User: How can a small helical binder hold a surface that mixes charged side chains, exposed backbone and scattered hydrophobic groups? The target is a DUF2255 domain-containing protein from Nitrososphaerota, and the binder has 66 residues.

Target: MLESKHYAALDRSSEIELTVIGRKSGREISRPVWFVREGNILYLLPLQGSETNWYKNMQKNPNLKISGDGQEIITGNGKAITDQMKVKEVIEKFKSKYENSDVKKYYTKFDVCVELDLKQQ

Starting binder: QSEIEDLDQIFTKFQRLFSKFLYALRYAAKNGSEKDATFYLEISQKYGQLFEKLESIYEDLIEALQ

Predicted starting complex, target first:
């Protein structure tokens, strides 16, 4: 279980580094991503929706690593969310954190999201 | 094989540079004017799209050399 100070550190962060296993190479591939935390769940949106490489990689190997700003490496299995009502709810959470116009400008497709349960320890 | 090691080193360096540039662009967007913020966010999206293309090429090349 993550400590409350780790949640506070996440809440202060605009971005985290997401690491996935490449579906063809088998190698770790990392990039910074936006995220929203709600309770024990992290939500992630892929840049080009379901066409995004890290989303496709996660579908083959769901083990994700989250790192950033002095935090411990958090690992767990990502869960793809394709139910459009739930995806819309997640998009609203992103608009609250990153501003509505910024979210619309940054992402090119909004067909999926991913959740990561932080209670896996 | 030497070619695989070279590709890995190049892509690793790209990942580090990409992260640093993306962080710098988004930091500038947060601390600039509204016009500057819009410009830097658009550039950040383009960098993200570039990363997608380069990752796909890297994955294909490693697969072909394995």
């Amino acid at each position: 279980m993550l400590e409350s100070k780790h949640y506070a550190a996440l809440d202060r962060s605009s971005e985290i580094e997401l690491t996935v296993i490449g579906r063809k190479s088998g190698r770790e591939i990392s990039r910074p991503v936006w995220f929203v935390r709600e309770g024990n769940i992290l939500y992630l949106l892929p840049l080009q929706g379901s066409e995004t490489n890290w989303y496709k990689n996660m579908q083959k190997n769901p083990n994700l690593k989250i790192s950033g700003d002095g935090q411990e490496i958090i690992t767990g299995n990502g869960k793809a969310i394709t139910d459009q009502m739930k995806v819309k709810e997640v998009i609203e959470k992103f608009k609250s954190k990153y501003e509505n116009s910024d979210v619309k400008k940054y992402y090119t497709k909004f067909d999926v999201c991913v959740e990561l349960d932080l209670k896996q320890q | 094989q030497s070619e695989i090691e070279d590709l890995d080193q190049i892509f690793t360096k790209f990942q580090r540079l990409f992260s640093k540039f993306l962080y710098a662009l988004r930091y500038a967007a947060k601390n600039g004017s509204e016009k500057d913020a819009t410009f830097y966010l658009e550039i950040s999206q383009k960098y993200g799209q570039l990363f997608e293309k380069l990752e796909s090429i890297y994955e294909d090349l490693i697969e072909a050399l394995q």

Reply: It has to cover nonpolar surface while replacing the hydrogen bonds that polar groups make with water. All structures and binding effects here are predictions from evaluating modelled interfaces, not measurements. Each design is compared with the baseline, the best so far.

User: Binder L25, in the first helix, has no consistent contact with the target. What does L25A do?

Reply: Little change is expected, so the baseline stays. Alanine makes no lasting contact either, and although contacts shift elsewhere, the leucine seems dispensable.

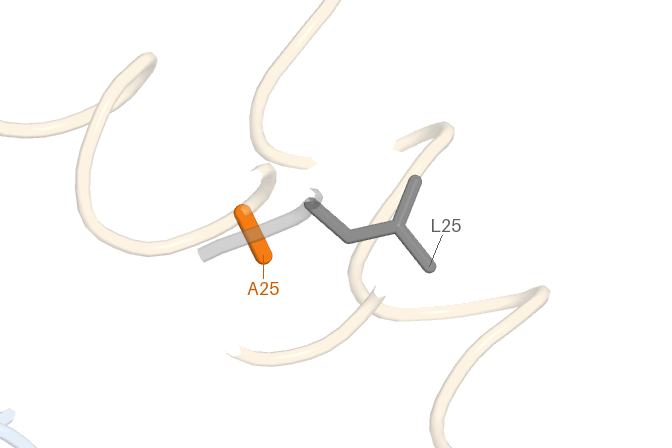
L25A, with the old binder overlaid on the new pose and no target residue near enough to draw; close-ups show old side chains in gray, new ones in orange and target residues in blue. The close-ups each come from a single predicted structure, whose polar contacts are dashed; the text counts only contacts that most of the models share.

User: Q49, in the second helix, only grazes target L47, Q48 and T108. What about Q49K?

Reply: The prediction is neutral. Lysine skims the same residues, apparently finding no partner for its charge.

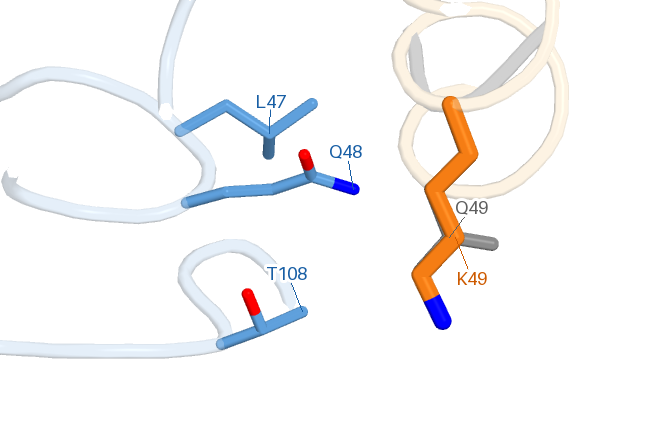
Q49K beside target L47, Q48 and T108.

User: L41, in the second helix, rests against target W34, D102, K105 and Y106. And L41D?

Reply: That is expected to hurt. Aspartate forms a salt bridge with K105 and a hydrogen bond to Y106 but leaves W34 and D102. Those polar bonds probably cannot repay the lost hydrophobic packing.

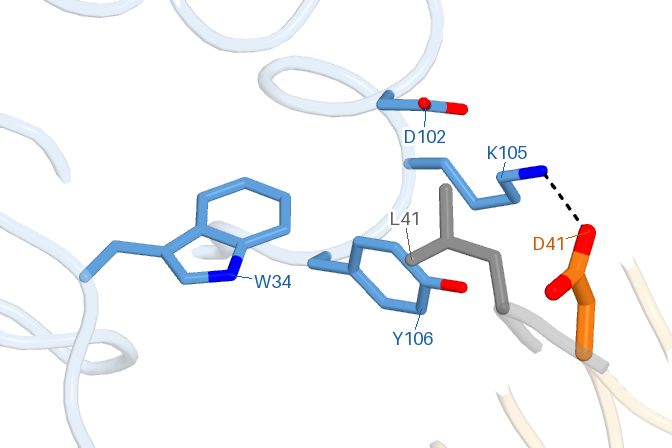
L41D with target W34, D102, K105 and Y106.

User: What happens with G32L, at a binder loop position that makes no regular target contact?

Reply: Predicted binding holds about level. Leucine also stays clear of the target, so its bulk seems to add nothing.

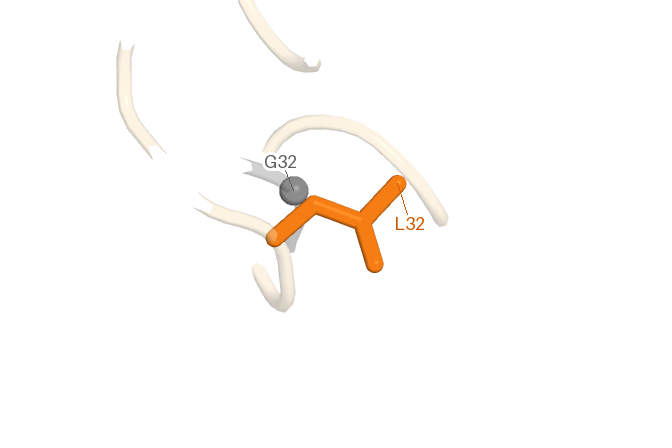
G32L, with no target residue near enough to draw.

User: Y23, in the first helix, brushes target E15, and S44, in the second, brushes target Y106. How do Y23R and S44A fare together?

Reply: They are expected to help, and this design becomes the baseline. Arginine forms a salt bridge with target E17 and lies against target P32, while alanine settles against Y106. Both marginal contacts give way to closer ones, a plausible reason, but neither mutation can be credited alone.

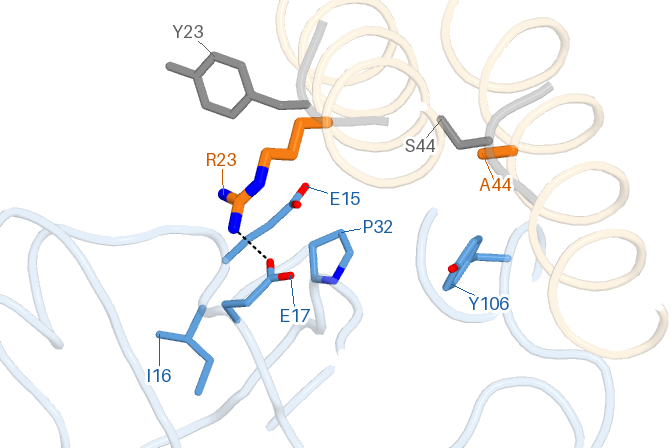
Y23R and S44A with target E15, I16, E17, P32 and Y106.

User: L41 now touches target W34, D102 and K105, and S56, in the second helix, hydrogen-bonds to target N53. What about L41I with S56D?

Reply: The pair is expected to hurt. Isoleucine contacts W34, K105 and Y106, and aspartate keeps the N53 bond, but binder R23 loses target E17 and P32. Isoleucine's branching may fit less well, though the added charge could also be responsible.

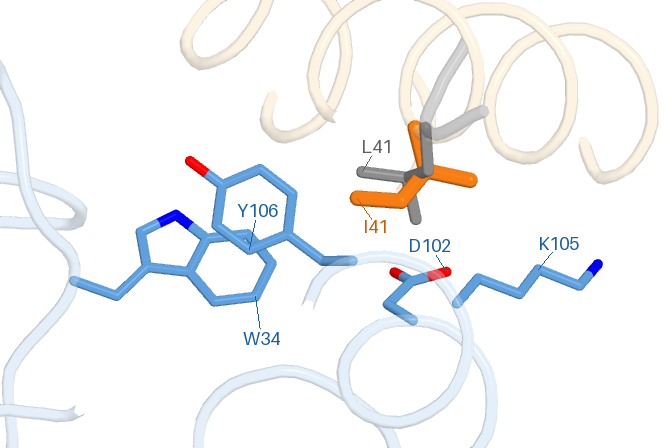
L41I with target W34, D102, K105 and Y106.

User: D60, late in the second helix, makes a salt bridge with target K24. Does D60E matter?

Reply: No real difference is expected. Glutamate keeps the bridge, and the flexible lysine can presumably accommodate either length.

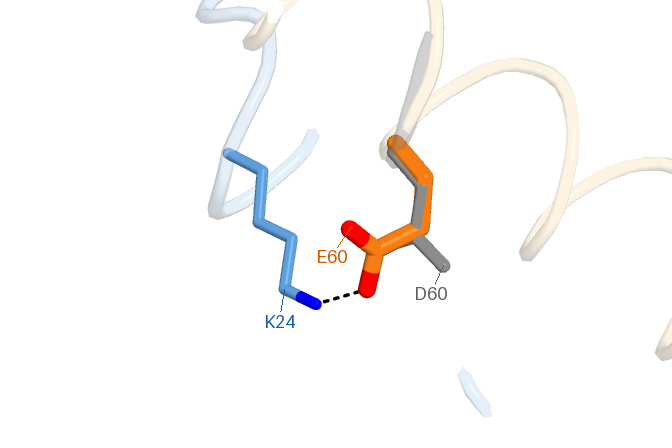
D60E beside target K24.

User: In the first helix, F11 leans on target I29. R26 forms a salt bridge with target E15, touches W34, and hydrogen-bonds to Y106 and the P32 backbone. What do F11I and R26I do?

Reply: They are expected to hurt badly. I11 loses steady contact, and I26 retains only W34. Isoleucine probably lacks the reach of either original residue and cannot replace arginine's polar bonds, though each mutation's share is unknown.

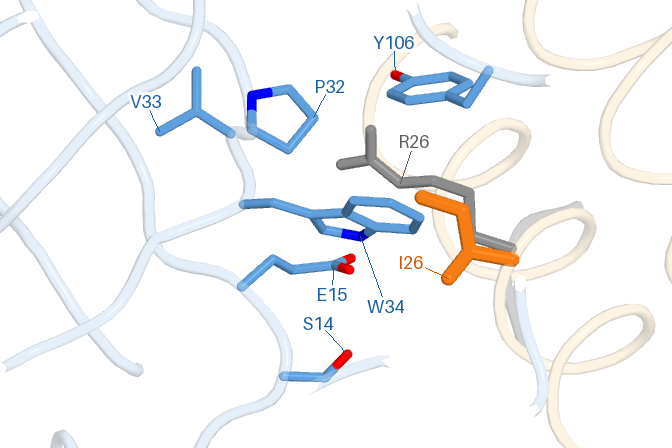
R26I with target S14, E15, P32, V33, W34 and Y106.

User: F51, in the second helix, lies against target R31. How about F51Y?

Reply: This mutation is expected to hurt severely. Tyrosine keeps R31 and hydrogen-bonds to the target S30 backbone, but binder Q15 loses target I29, and binder R23 loses its partners. Making room for the hydroxyl may displace the first helix.

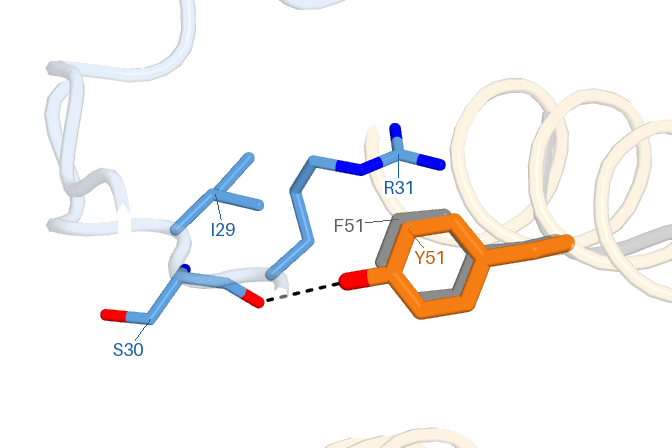
F51Y with target I29, S30 and R31.

User: D8, in the first helix, makes a salt bridge with target R27, and A37, in the second, is just within reach of target D102. What of D8E with A37S?

Reply: They should leave binding about the same, by prediction. Glutamate preserves the bridge, and serine adds a hydrogen bond to D102, which may merely replace one made with water.

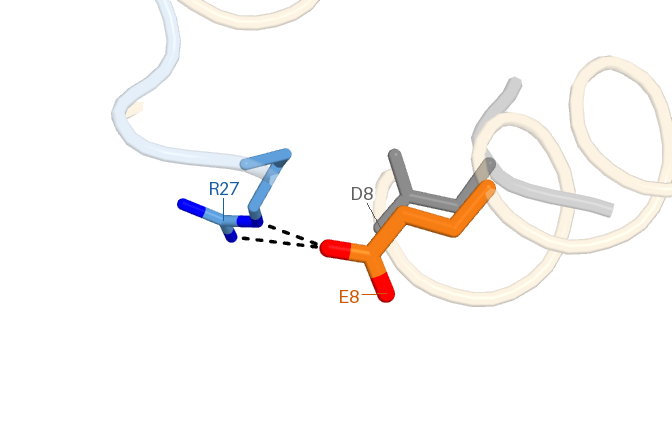
D8E beside target R27.

User: Q15, in the first helix, touches target I29 and hydrogen-bonds to the S30 backbone. And Q15H?

Reply: It is expected to hurt a great deal. Histidine sits against target E17, R31 and P32 instead, and binder R23 loses its contacts. The rigid ring probably cannot meet the strand's backbone as glutamine's flexible amide does.

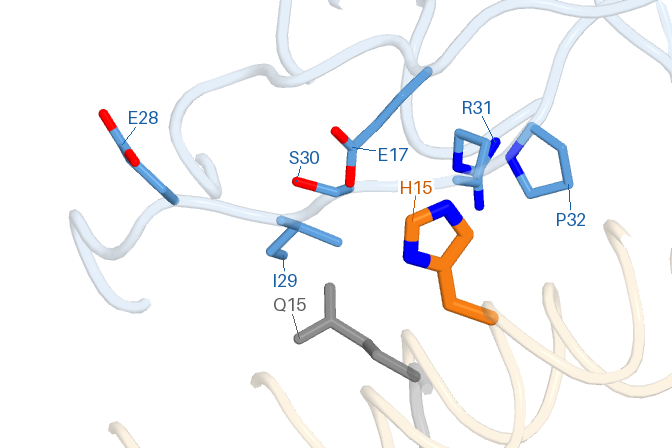
Q15H with target E17, E28, I29, S30, R31 and P32.

User: Binder R23 contacts target E17 and P32, while D60 pairs with target K24. What happens with R23M and D60K?

Reply: The predicted result is a draw. Methionine lies against target E15 and P32, and K60 hardly meets K24. Both salt bridges disappear, so either they contribute little or methionine's packing compensates.

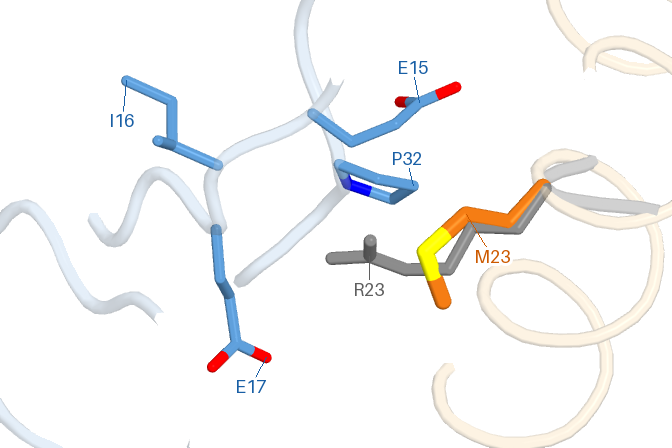
R23M with target E15, I16, E17 and P32.

User: E59, in the second helix, hydrogen-bonds to the backbone of target R23, K24 and S25 and to the S25 side chain, and touches I29. What about E59Q, along with L41K at the leucine beside target W34?

Reply: Together they are expected to hurt. Lysine forms a salt bridge with target D102 but abandons W34, as aspartate did. Glutamine keeps the backbone bonds and gains target N57, yet loses I29 and the S25 side-chain bond. Lost packing or the missing negative charge could explain it.

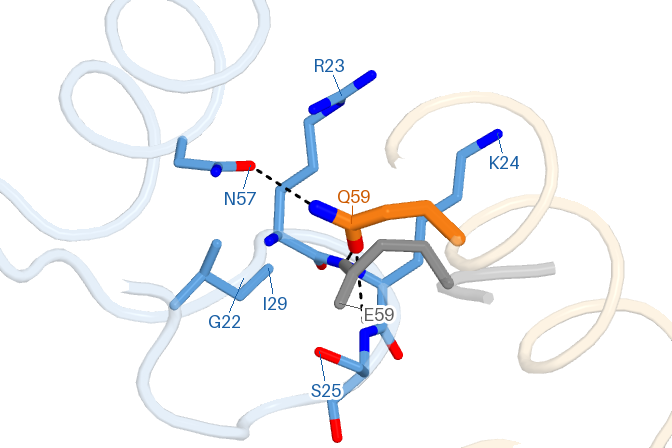
E59Q with target G22, R23, K24, S25, I29 and N57.

User: E55, also in the second helix, makes a salt bridge with target R31, hydrogen-bonds to N57 and touches I29 and N53. How does E55N fare with E59I, at the glutamate holding the target loop?

Reply: That combination is expected to hurt greatly. The binder's placement becomes too uncertain to describe new contacts. Removing both neighbouring carboxylates may take away a polar anchor.

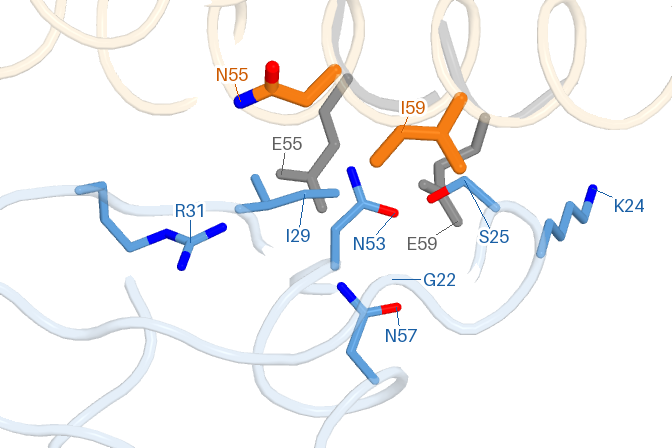
E55N and E59I overlaid on the earlier design's pose, with target G22, K24, S25, I29, R31, N53 and N57.

User: A44 sits against target Y106, and E55 links target R31 and N57. What do A44G and E55V do?

Reply: These are expected to hurt. Glycine scarcely reaches Y106, and valine keeps only target I29, although binder E52 picks up R31. Either loss could matter, and both replacements are less suited to a helix.

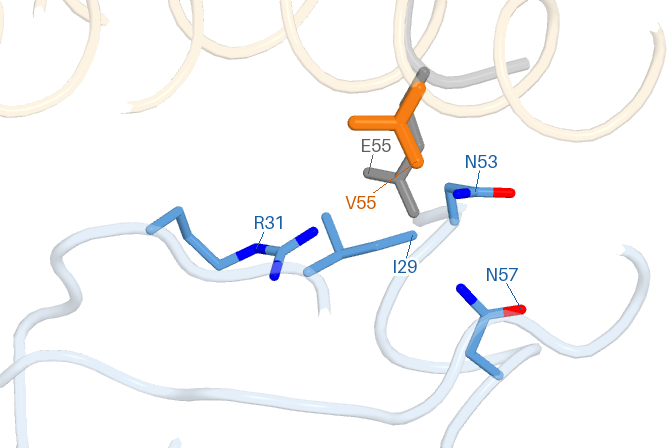
E55V with target I29, R31, N53 and N57.

User: Q66, the binder's last residue, hydrogen-bonds to the target S25 backbone. And Q66E?

Reply: No appreciable change is expected. Glutamate trades that bond for a salt bridge with target R27, perhaps an even exchange at a mobile chain end.

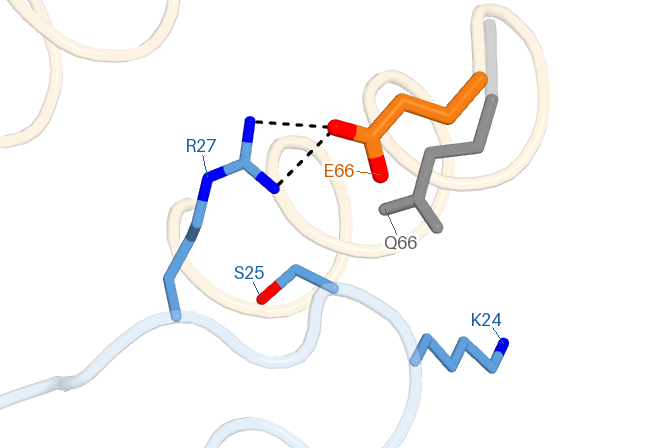
Q66E with target K24, S25 and R27.

User: What about R23I alone, replacing the binder arginine that pairs with target E17 and touches P32?

Reply: It is expected to help, and becomes the baseline. Isoleucine gives up the salt bridge and nestles against target E15 and P32. Methionine reached the same residues without a gain, though alongside D60K, so isoleucine's compact shape may matter as well as its hydrophobicity.

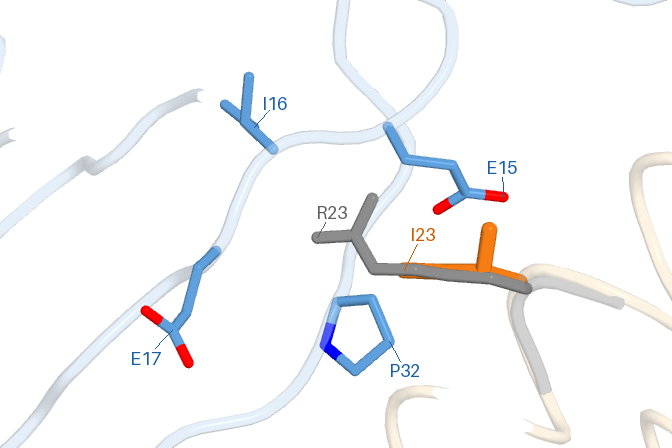
R23I with target E15, I16, E17 and P32.

User: R26 still contacts target E15, P32, W34 and Y106, and D60 still pairs with target K24. How do R26M and D60E do?

Reply: This design is expected to hurt binding. Methionine keeps only W34, and E60 drifts to the fringe of K24. Since D60E was neutral on the previous baseline, the loss of arginine's contacts is the likelier cause.

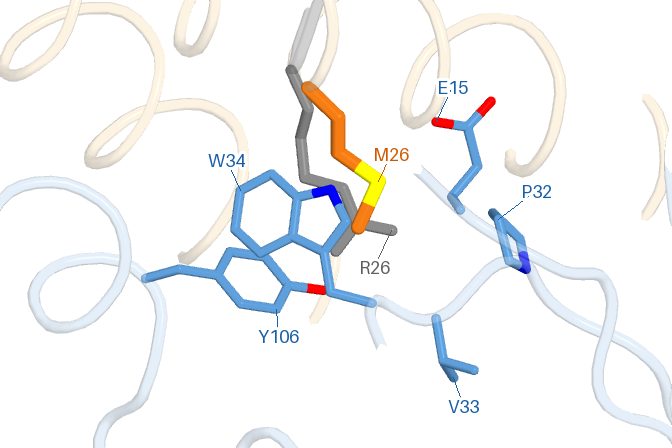
R26M with target E15, P32, V33, W34 and Y106.

User: F18, in the first helix, rests on target P32. What if F18Y accompanies that same R26M?

Reply: Predicted binding is about unchanged, so the baseline stays. Tyrosine touches target R31 and P32, and methionine now reaches E15, W34 and Y106. This broader packing may offset the missing polar bonds, so arginine is not indispensable in every setting.

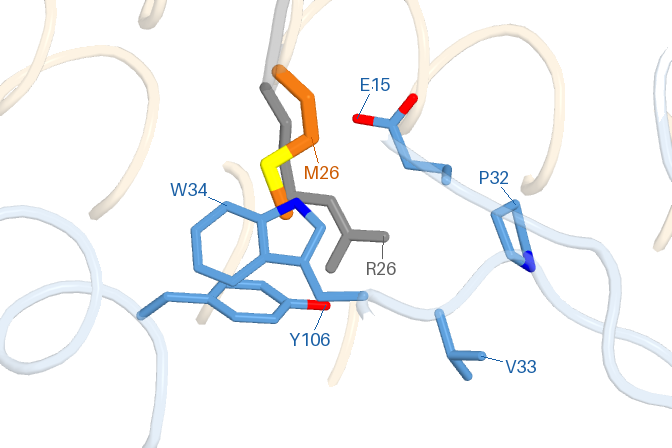
R26M with target E15, P32, V33, W34 and Y106.

User: Which design comes out best?

Reply: The one carrying Y23I, reached by way of arginine, and S44A. It is predicted to bind better than the starting binder, with a confidently modelled interface.

Final binder: QSEIEDLDQIFTKFQRLFSKFLIALRYAAKNGSEKDATFYLEIAQKYGQLFEKLESIYEDLIEALQ

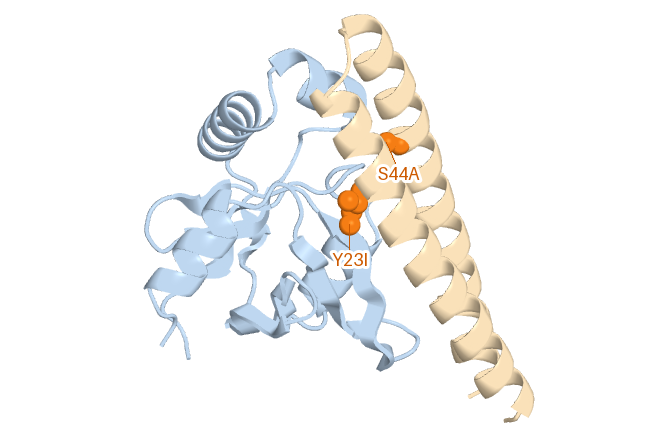
The final complex, with the target in pale blue, the binder in pale orange and side chains that differ from the start as orange spheres.

User: What does this target want from a binder?

Reply: The predictions favor nonpolar side chains of the right shape over its hydrophobic groups: binder I23 by target P32, L41 by W34, and F51 by I29 and R31. F11 against target I29 and A44 against Y106 also look useful, though neither was changed alone.

Among polar groups, they favor binder Q15 at the target S30 backbone, E55 at R31 and N57, and E59 at the loop from R23 to S25, with the evidence for both glutamates coming from paired mutations. Binder R26 suits target E15 and Y106, although methionine is tolerated alongside F18Y.

Binder positions 8, 25, 32, 37, 49, 60 and 66 appear tolerant of the changes tried. The predictions argue against a charge at 41, tyrosine at 51, histidine at 15, isoleucine at both 11 and 26, and removing both acids at 55 and 59. They give no reason to trade good packing for an extra salt bridge or hydrogen bond.